Q: A phenylalanine sits at the start of a target strand, beside a binder helix. What are the two proteins?

A: The target is a PKD domain-containing protein from Helicobacter, possibly just one domain of it, and its partner is a 72-residue minibinder. Every structure and outcome here is computed, with no binding measured.

Q: The target sequence is: MPDYNTDFDTTIIEIYVTKSIIAINEVISFHIVTSIELVEAEWDFGDGQTSTQKDNILKSYSKSGSYNVMLKALVSVQNEEYENDKTQEKFLIKEYFRNLEVLVC

The starting binder is: QGERTYVVWYRRRRDTFYVRANGRVVPFPAREIPRLTARTLAARLPGLSRRVRAVILRVLIRMYRRVVRRAQ

Computed backbone of the complex, before any changes:
């Protein structure tokens, strides 16, 4: 039996969009596929619009073009360094960057 | 795609909170935490987004409240 080291940082944070090649004014939805609870989320849809919703964001584009959609996701994890100093607290704040393209024809 | 990590910790010996961001460590003595705002934090931690600064501020305040409670 092989003894694989499990990845302790196997965090899944990905963008899922219902459709990425769309017509002008076609409504699509954005979702975050994640294995960890997010503290904050910030979307930039590439057309000047933004959102802080974490899931099920309805969006359409009024002009044709290629749009770079960016997600910034923040998580906070309390660290285990307590064994060395029981008065020492440590928090890690991780920011994840994700992109995808929406092509509007 | 990518990630960035920020670290916040407290040292009792100096009664001071520390934030590591962008390769630098910035100290915040505990007595400063009650007066800390998003604007003053932005001056101390340049180059961070508003959202990251807000999370760091919330963490600092939460940790500070724990320190005060333990001293009582």
């Amino acid at each position: 039996m092989p003894d694989y080291n499990t990845d302790f940082d196997t965090t899944i944070i990905e963008i899922y969009v219902t459709k990425s090649i769309i017509a002008i004014n076609e409504v699509i939805s954005f979702h975050i596929v994640t294995s960890i609870e997010l503290v904050e989320a910030e979307w930039d849809f590439g057309d000047g619009q933004t959102s802080t919703q974490k899931d099920n964001i309805l969006k359409s584009y009024s002009k044709s073009g290629s749009y770079n959609v960016m997600l910034k996701a923040l998580v906070s994890v309390q660290n285990e360094e307590y064994e060395n100093d029981k008065t020492q607290e440590k928090f890690l704040i991780k920011e994840y960057f994700r992109n995808l393209e929406v092509l509007v024809c | 795609q990518g990630e960035r990590t920020y670290v916040v910790w407290y040292r009792r010996r100096r009664d001071t909170f520390y934030v590591r961001a962008n390769g630098r460590v910035v100290p915040f003595p505990a007595r400063e935490i009650p007066r800390l705002t998003a604007r003053t934090l932005a001056a101390r931690l340049p180059g961070l987004s508003r959202r990251v600064r807000a999370v760091i501020l919330r963490v600092l305040i939460r940790m500070y409240r724990r320190v005060v409670r333990r001293a009582q």

How do they meet?

A: The binder's first strand pairs with the target strand from F91 to F97 through backbone hydrogen bonds. Its third helix covers the target's hydrophobic V39, L74, F91 and I93, with arginines reaching the acidic E40, E42 and E89. Each variant changes the binder and is compared with the working design, the best so far.

Q: R58, in the third helix, forms a salt bridge with target E40. What does R58->P do?

A: It is predicted to be neutral, so the starting design stays. Proline makes no lasting target contact and usually strains a helix. Binder R51 also pairs with E40, which may cushion the loss.

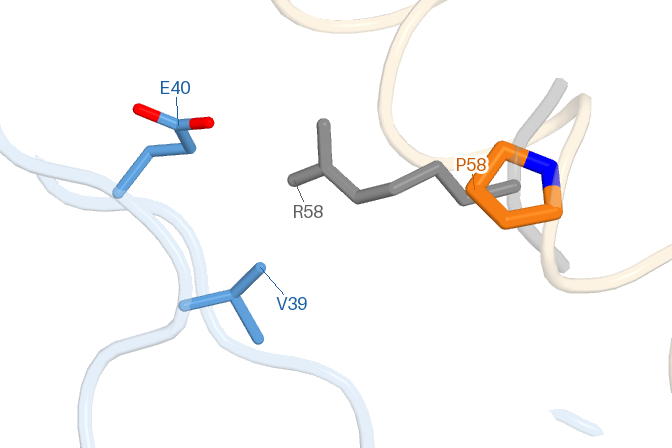
R58->P near target V39 and E40, with the old side chain gray, the new one orange and target residues blue. The close-ups each come from a single predicted structure, whose polar contacts are dashed; the text counts only contacts that most of the models share.

Q: R51 lies against target E40 and pairs with both E40 and E42. What about R51->I?

A: This variant ranks better and becomes the working design. Isoleucine rests against target E42, K72 and L74, while binder R50 picks up a salt bridge to E42. Binder I56 loses target I93. The likely gain is hydrophobic packing on L74 and the long side chains beside it, with E42 still paired.

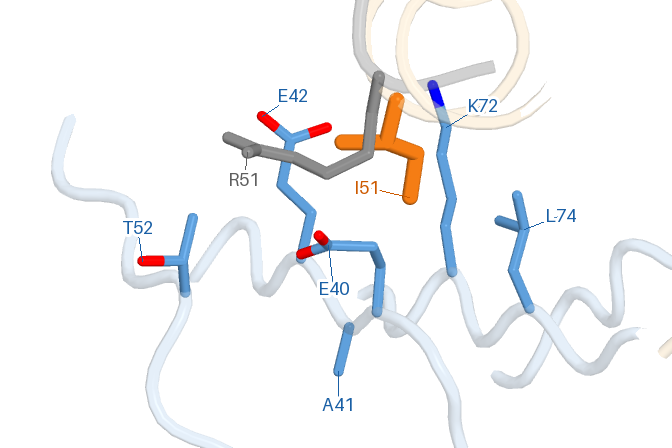
R51->I with target E40, E42, K72 and L74.

Q: R58 still bridges to target E40. How does R58->Q fare?

A: It is a poorer predicted binder, as glutamine does not hold E40. With R51 gone, R58 is the remaining salt-bridge partner for that glutamate, which may explain why losing it matters now.

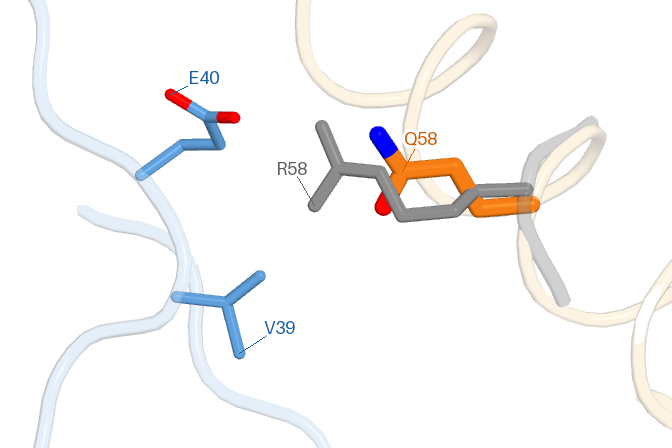
R58->Q beside target V39 and E40.

Q: In the first strand, G2 hydrogen-bonds to target F97 and R98, R4 pairs with E95 and touches F97, and R11 grazes D85 and K86. What of G2->A + R4->K + R11->N?

A: The combination ranks worse. A2 keeps the F97 bond and leans on that ring but lacks the R98 bond. K4 reproduces the arginine's contacts, and N11 has no stable partner. The missing bond may contribute, though no replacement is isolated.

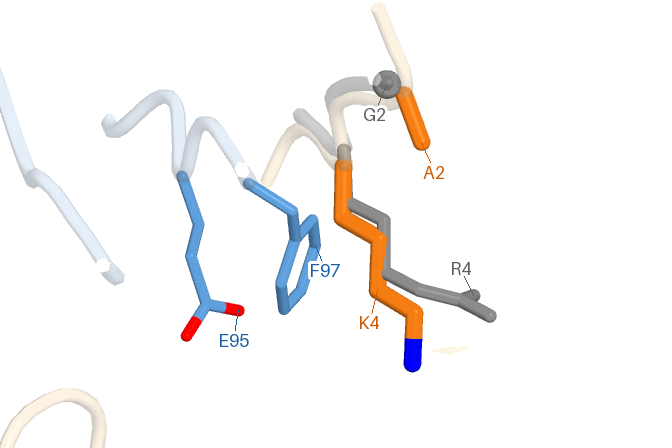
R4->K and G2->A against target E95 and F97.

Q: R20, in the second strand, has no consistent target contact. And R20->L?

A: A weaker binder is expected. Leucine also stays clear of the target, and binder Y10 gains a backbone bond to target E89. These contacts do not explain the decline.

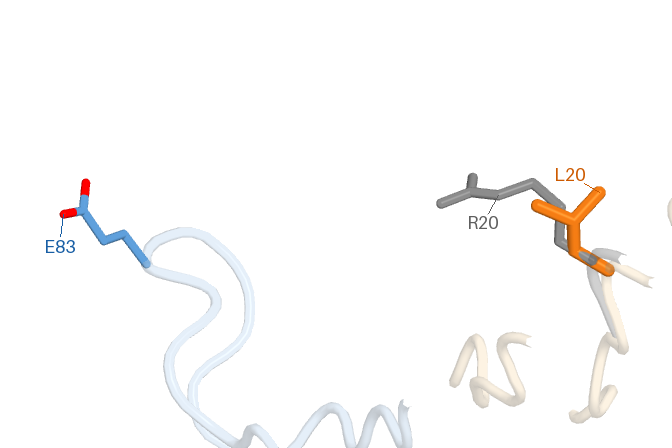
R20->L with target E83.

Q: Q1, at the binder's tip, rests against target R98. What happens with Q1->M?

A: The replacement is predicted to be deleterious, although methionine touches R98 too. Elsewhere, binder R12 comes close to the like-charged target K86. That repulsion, or a nonpolar residue at the tip, could be responsible.

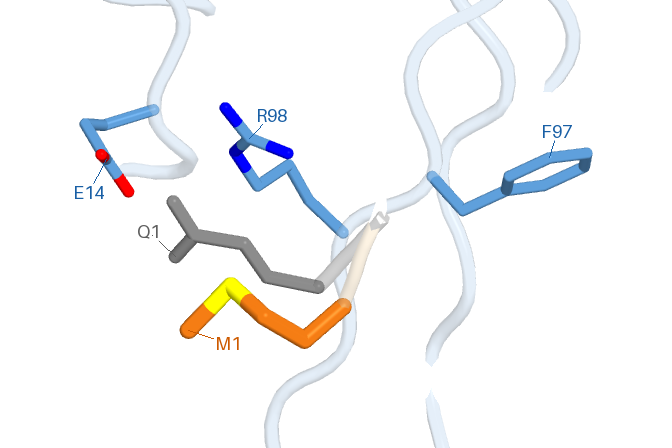
Q1->M near target E14, F97 and R98.

Q: G2 bonds to target F97 and R98, and R4 meets E95 and F97. Y6 pairs with and lies against I93, and hydrogen-bonds to E95. How about G2->A + R4->H + Y6->H?

A: That gives a poorer predicted binder. The histidines preserve the strand pairing and both touch E95, but A2 again lacks the R98 bond, and binder Q1 leaves R98. A looser hold on that arginine is one possible cause.

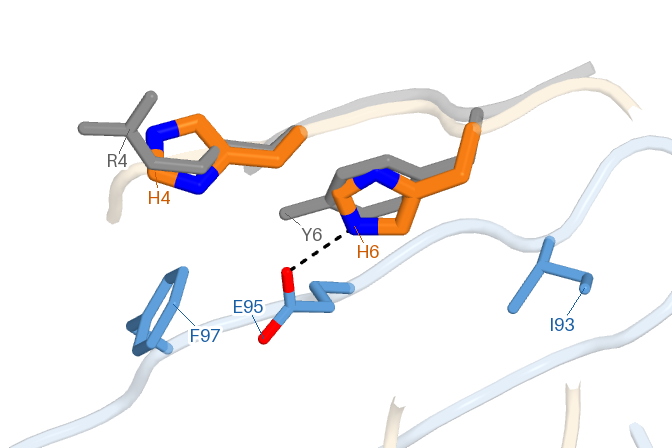
Y6->H and R4->H along target I93, E95 and F97.

Q: E3 bridges to target K94 and touches Y96, R20 is free, and R66 pairs with target E89. What follows from E3->D + R20->M + R66->V?

A: It ranks worse. D3 keeps Y96 but turns from K94 to R98 and the F97 backbone, while binder G2 loses its F97 bond. M20 has no partner, and V66 only brushes E89. The disturbed strand end and the lost E89 bridge are both plausible costs.

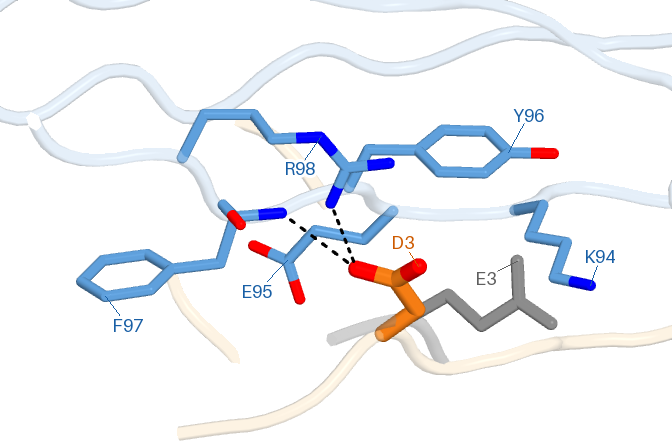
E3->D beside the target stretch from K94 to R98.

Q: V7 in the strand touches target K90, and V52 in the helix touches L74 and E95. What about V7->Y + V52->R?

A: A far weaker binder is expected, and the modelled placement is too uncertain to read contacts from. Both replacements add bulk, and one puts charge beside hydrophobic L74, so either might disrupt the fit.

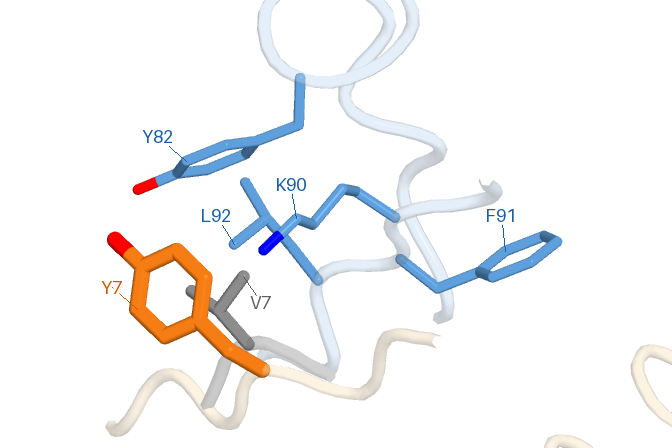
V7->Y with target Y82, K90, F91 and L92.

Q: T5 skims target I93 and K94, Y6 holds I93 and E95, and R58 pairs with E40. How does T5->D + Y6->V + R58->V do?

A: It ranks far worse, with no reliable binding arrangement. Aspartate is a poor strand former, valine lacks tyrosine's ring and hydroxyl, and the charge facing E40 is gone. Any of these could contribute.

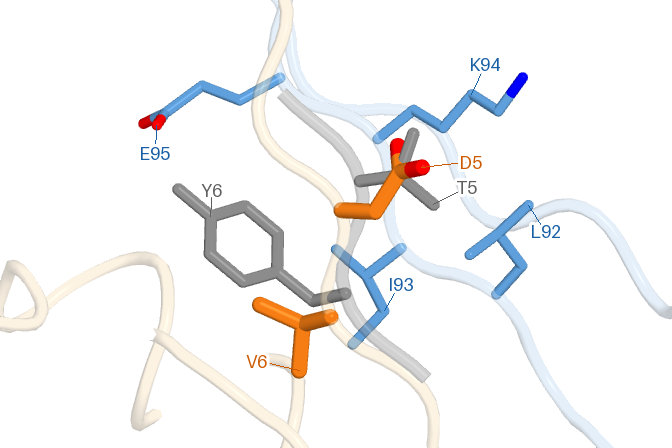
Y6->V and T5->D along target L92 to E95.

Q: A54 and R62, both in the third helix, have no lasting target contacts. What does A54->R + R62->M bring?

A: The pair is predicted to be beneficial and enters the working design. R54 forms a salt bridge with target E40, and M62 settles against F91. Each suits its neighbour, a cation by an acid and a flexible nonpolar chain by an aromatic ring, though their shares of the gain are unknown.

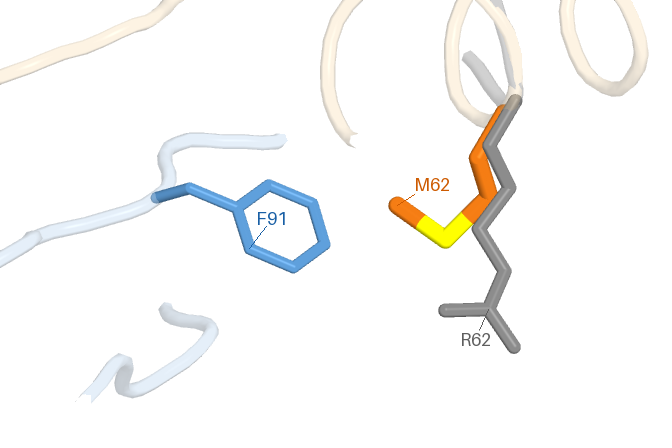
R62->M beside target F91.

Q: R12 sits in a loop without a regular target partner. And R12->K?

A: The ranking is about the same, and R12 stays. Lysine keeps the charge and likewise engages nothing, so little change is unsurprising.

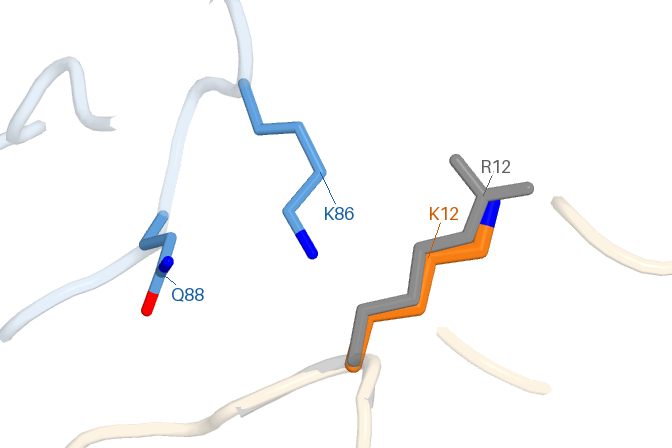
R12->K near target K86 and Q88.

Q: R54 and R58 both pair with target E40. What happens with R54->L + R58->S?

A: This is a poorer predicted binder. Neither new residue holds the target, and binder I51 loses target K72. Leaving E40 without a positive partner is the likely cost, in line with R58->Q.

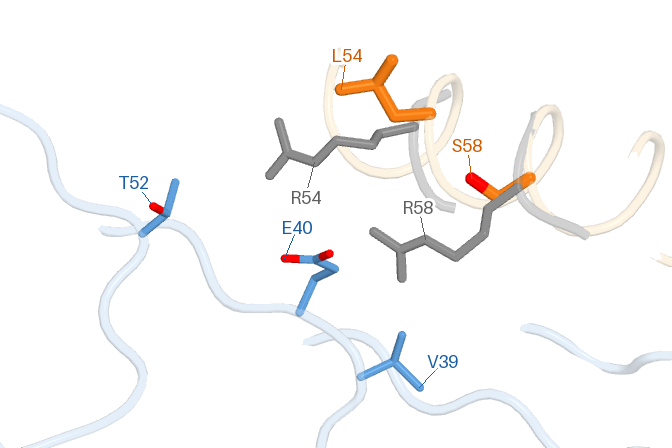
R54->L and R58->S with target V39, E40 and T52.

Q: R12 is free, I51 touches target E42, K72 and L74, and V55 covers V39, E40, L74 and I93. What of R12->S + I51->V + V55->I?

A: Together they are predicted to be deleterious. S12 remains free, V51 keeps L74 but trades E42 and K72 for E40, and I55 loses L74. Binder R50 and S49 also release target E42 and E95. Moving bulk between these helix positions may spoil the seating.

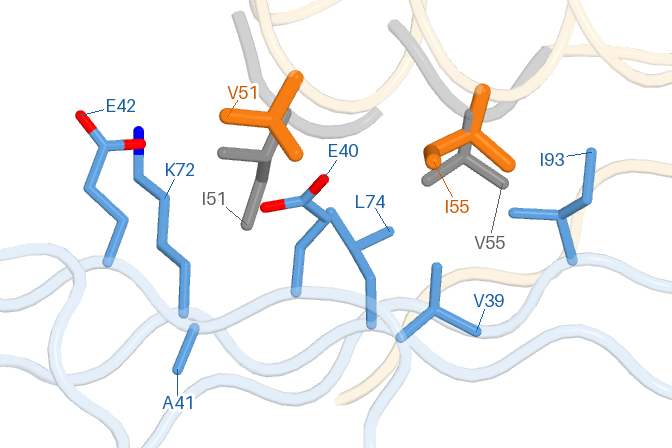
V55->I and I51->V over target V39, E40, E42, K72, L74 and I93.

Q: Q1 touches target R98, V7 touches K90 and L92, and binder T40 in the second helix has no target partner. How does Q1->S + V7->A + T40->R fare?

A: It is expected to be a stronger binder, and all three join the working design. S1 keeps R98, while binder R40 stays off the target. A7 and binder W9 now meet target E89, whose salt bridge passes from binder R66 to R20, and I56 regains target I93. The smaller A7 may allow this rearrangement, but the credit cannot be assigned.

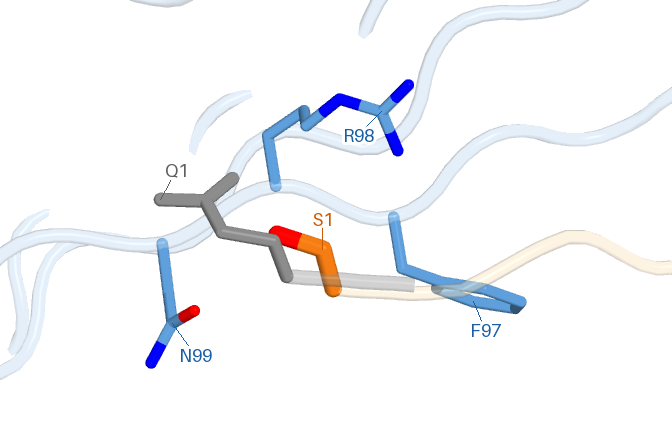
Q1->S near target F97, R98 and N99.

Q: R20 now pairs with target E89. What does R20->M do?

A: The variant ranks worse. Methionine makes no stable contact, binder A7 and W9 leave E89, and T5 leaves target L92. The lost bridge probably matters, but R20->L also ranked worse with no bridge to lose, so the arginine may contribute in another way.

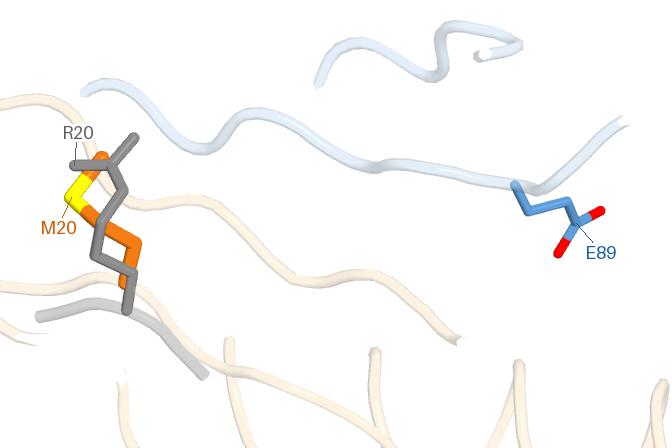
R20->M with target E89.

Q: E3 touches target Y96, and V8 makes a backbone bond with F91. What about E3->F + V8->Y?

A: The effect is predicted to be neutral, and neither is kept. F3 reaches target N5, D9, K94 and Y96. Y8 retains the backbone bond, lies against F91 and I93, and hydrogen-bonds to S76. However, binder V52, I56 and M62 lose hydrophobic contacts, so gains along the strand may be offset in the helix.

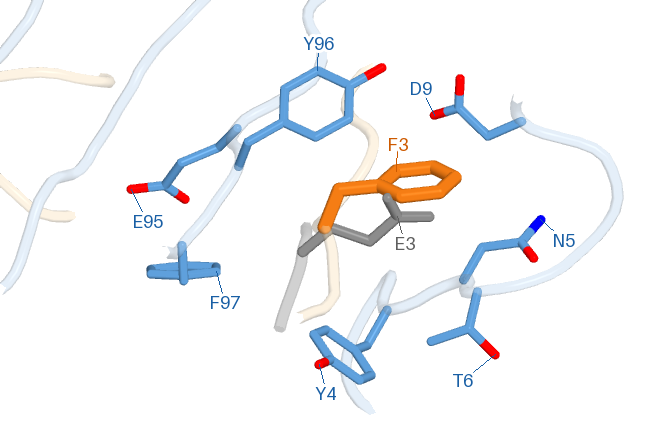
E3->F with target Y4, N5, D9, Y96 and F97.

Q: R11 hydrogen-bonds to target Q88, I51 touches E42, K72 and L74, and V59 touches F91. What follows from R11->H + I51->Y + V59->F?

A: A far poorer predicted binder results. H11 switches to target E83, Y51 bonds to the E40 and A41 backbone, and F59 spreads over V39, S76, F91 and I93. Binder T5, A7 and W9 change partners. Despite their wide contacts, the rings may be too bulky for the helix to sit well.

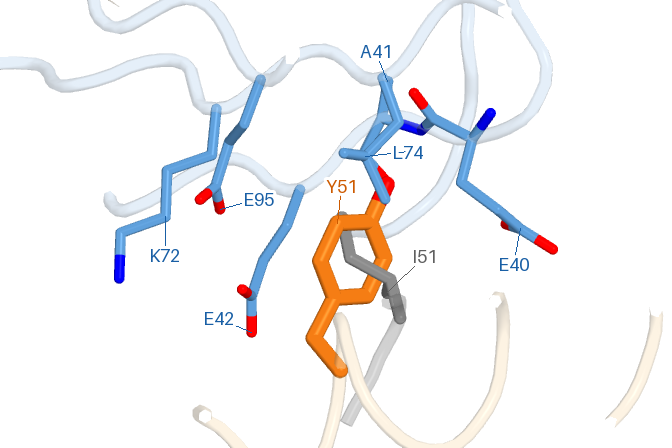
I51->Y among target E40, A41, E42, K72 and L74.

Q: S1 rests against target R98, and R50 pairs with E42. And S1->I + R50->H?

A: This ranks far worse. I1 only grazes target F97, R98 and N99, H50 gives up E42, and binder T5, A7 and W9 again shift. The lost salt bridge is a plausible cause, as is a nonpolar tip, given Q1->M.

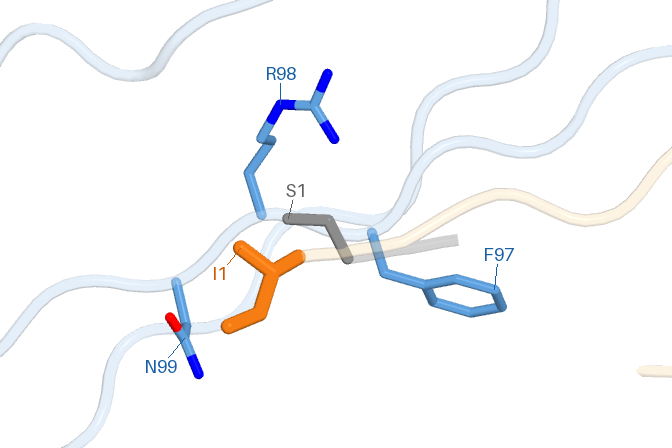
S1->I beside target F97, R98 and N99.

Q: Which design is best overall?

A: The one carrying Q1->S + V7->A + T40->R + R51->I + A54->R + R62->M. It ranks far better than the start, and its interface is predicted with confidence.

Its sequence is: SGERTYAVWYRRRRDTFYVRANGRVVPFPAREIPRLTARRLAARLPGLSRIVRRVILRVLIMMYRRVVRRAQ

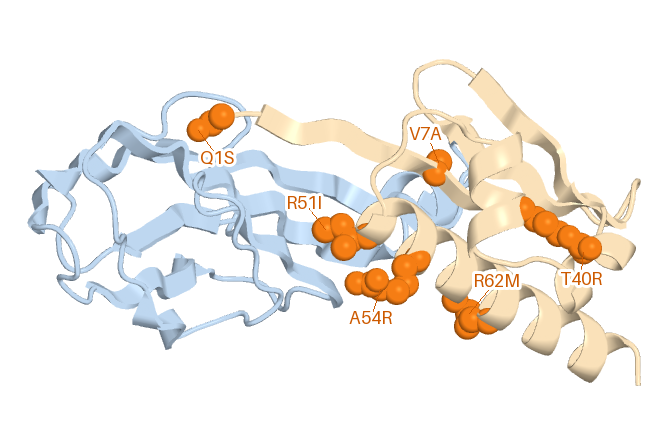
The whole final complex, with the target pale blue, the binder pale orange and side chains that differ from the start as orange spheres.

Q: What does this target want from a binder?

A: The predictions favor a strand whose G2, R4, Y6 and V8 pair with target F97, E95, I93 and F91. They lean toward a polar residue at binder position 1, glycine at 2 and a small side chain at 7, though much of that evidence comes from combined replacements.

On the helix, they favor moderately sized hydrophobic residues: binder I51, V52 and V55 over target L74, V55 and I56 over I93, and V59, M62 and M63 around F91. Isoleucine at 51 is the one gain shown in isolation. Around this patch, the target's acids suit arginines, with binder R50 at E42, R54 and R58 at E40, and R20 at E89.

The predictions argue against leaving those acids unpaired or making the tip nonpolar. Less certainly, they discourage aromatic rings at binder positions 7, 51 and 59, and arginine at 52. Additional contacts alone do not make a better predicted binder.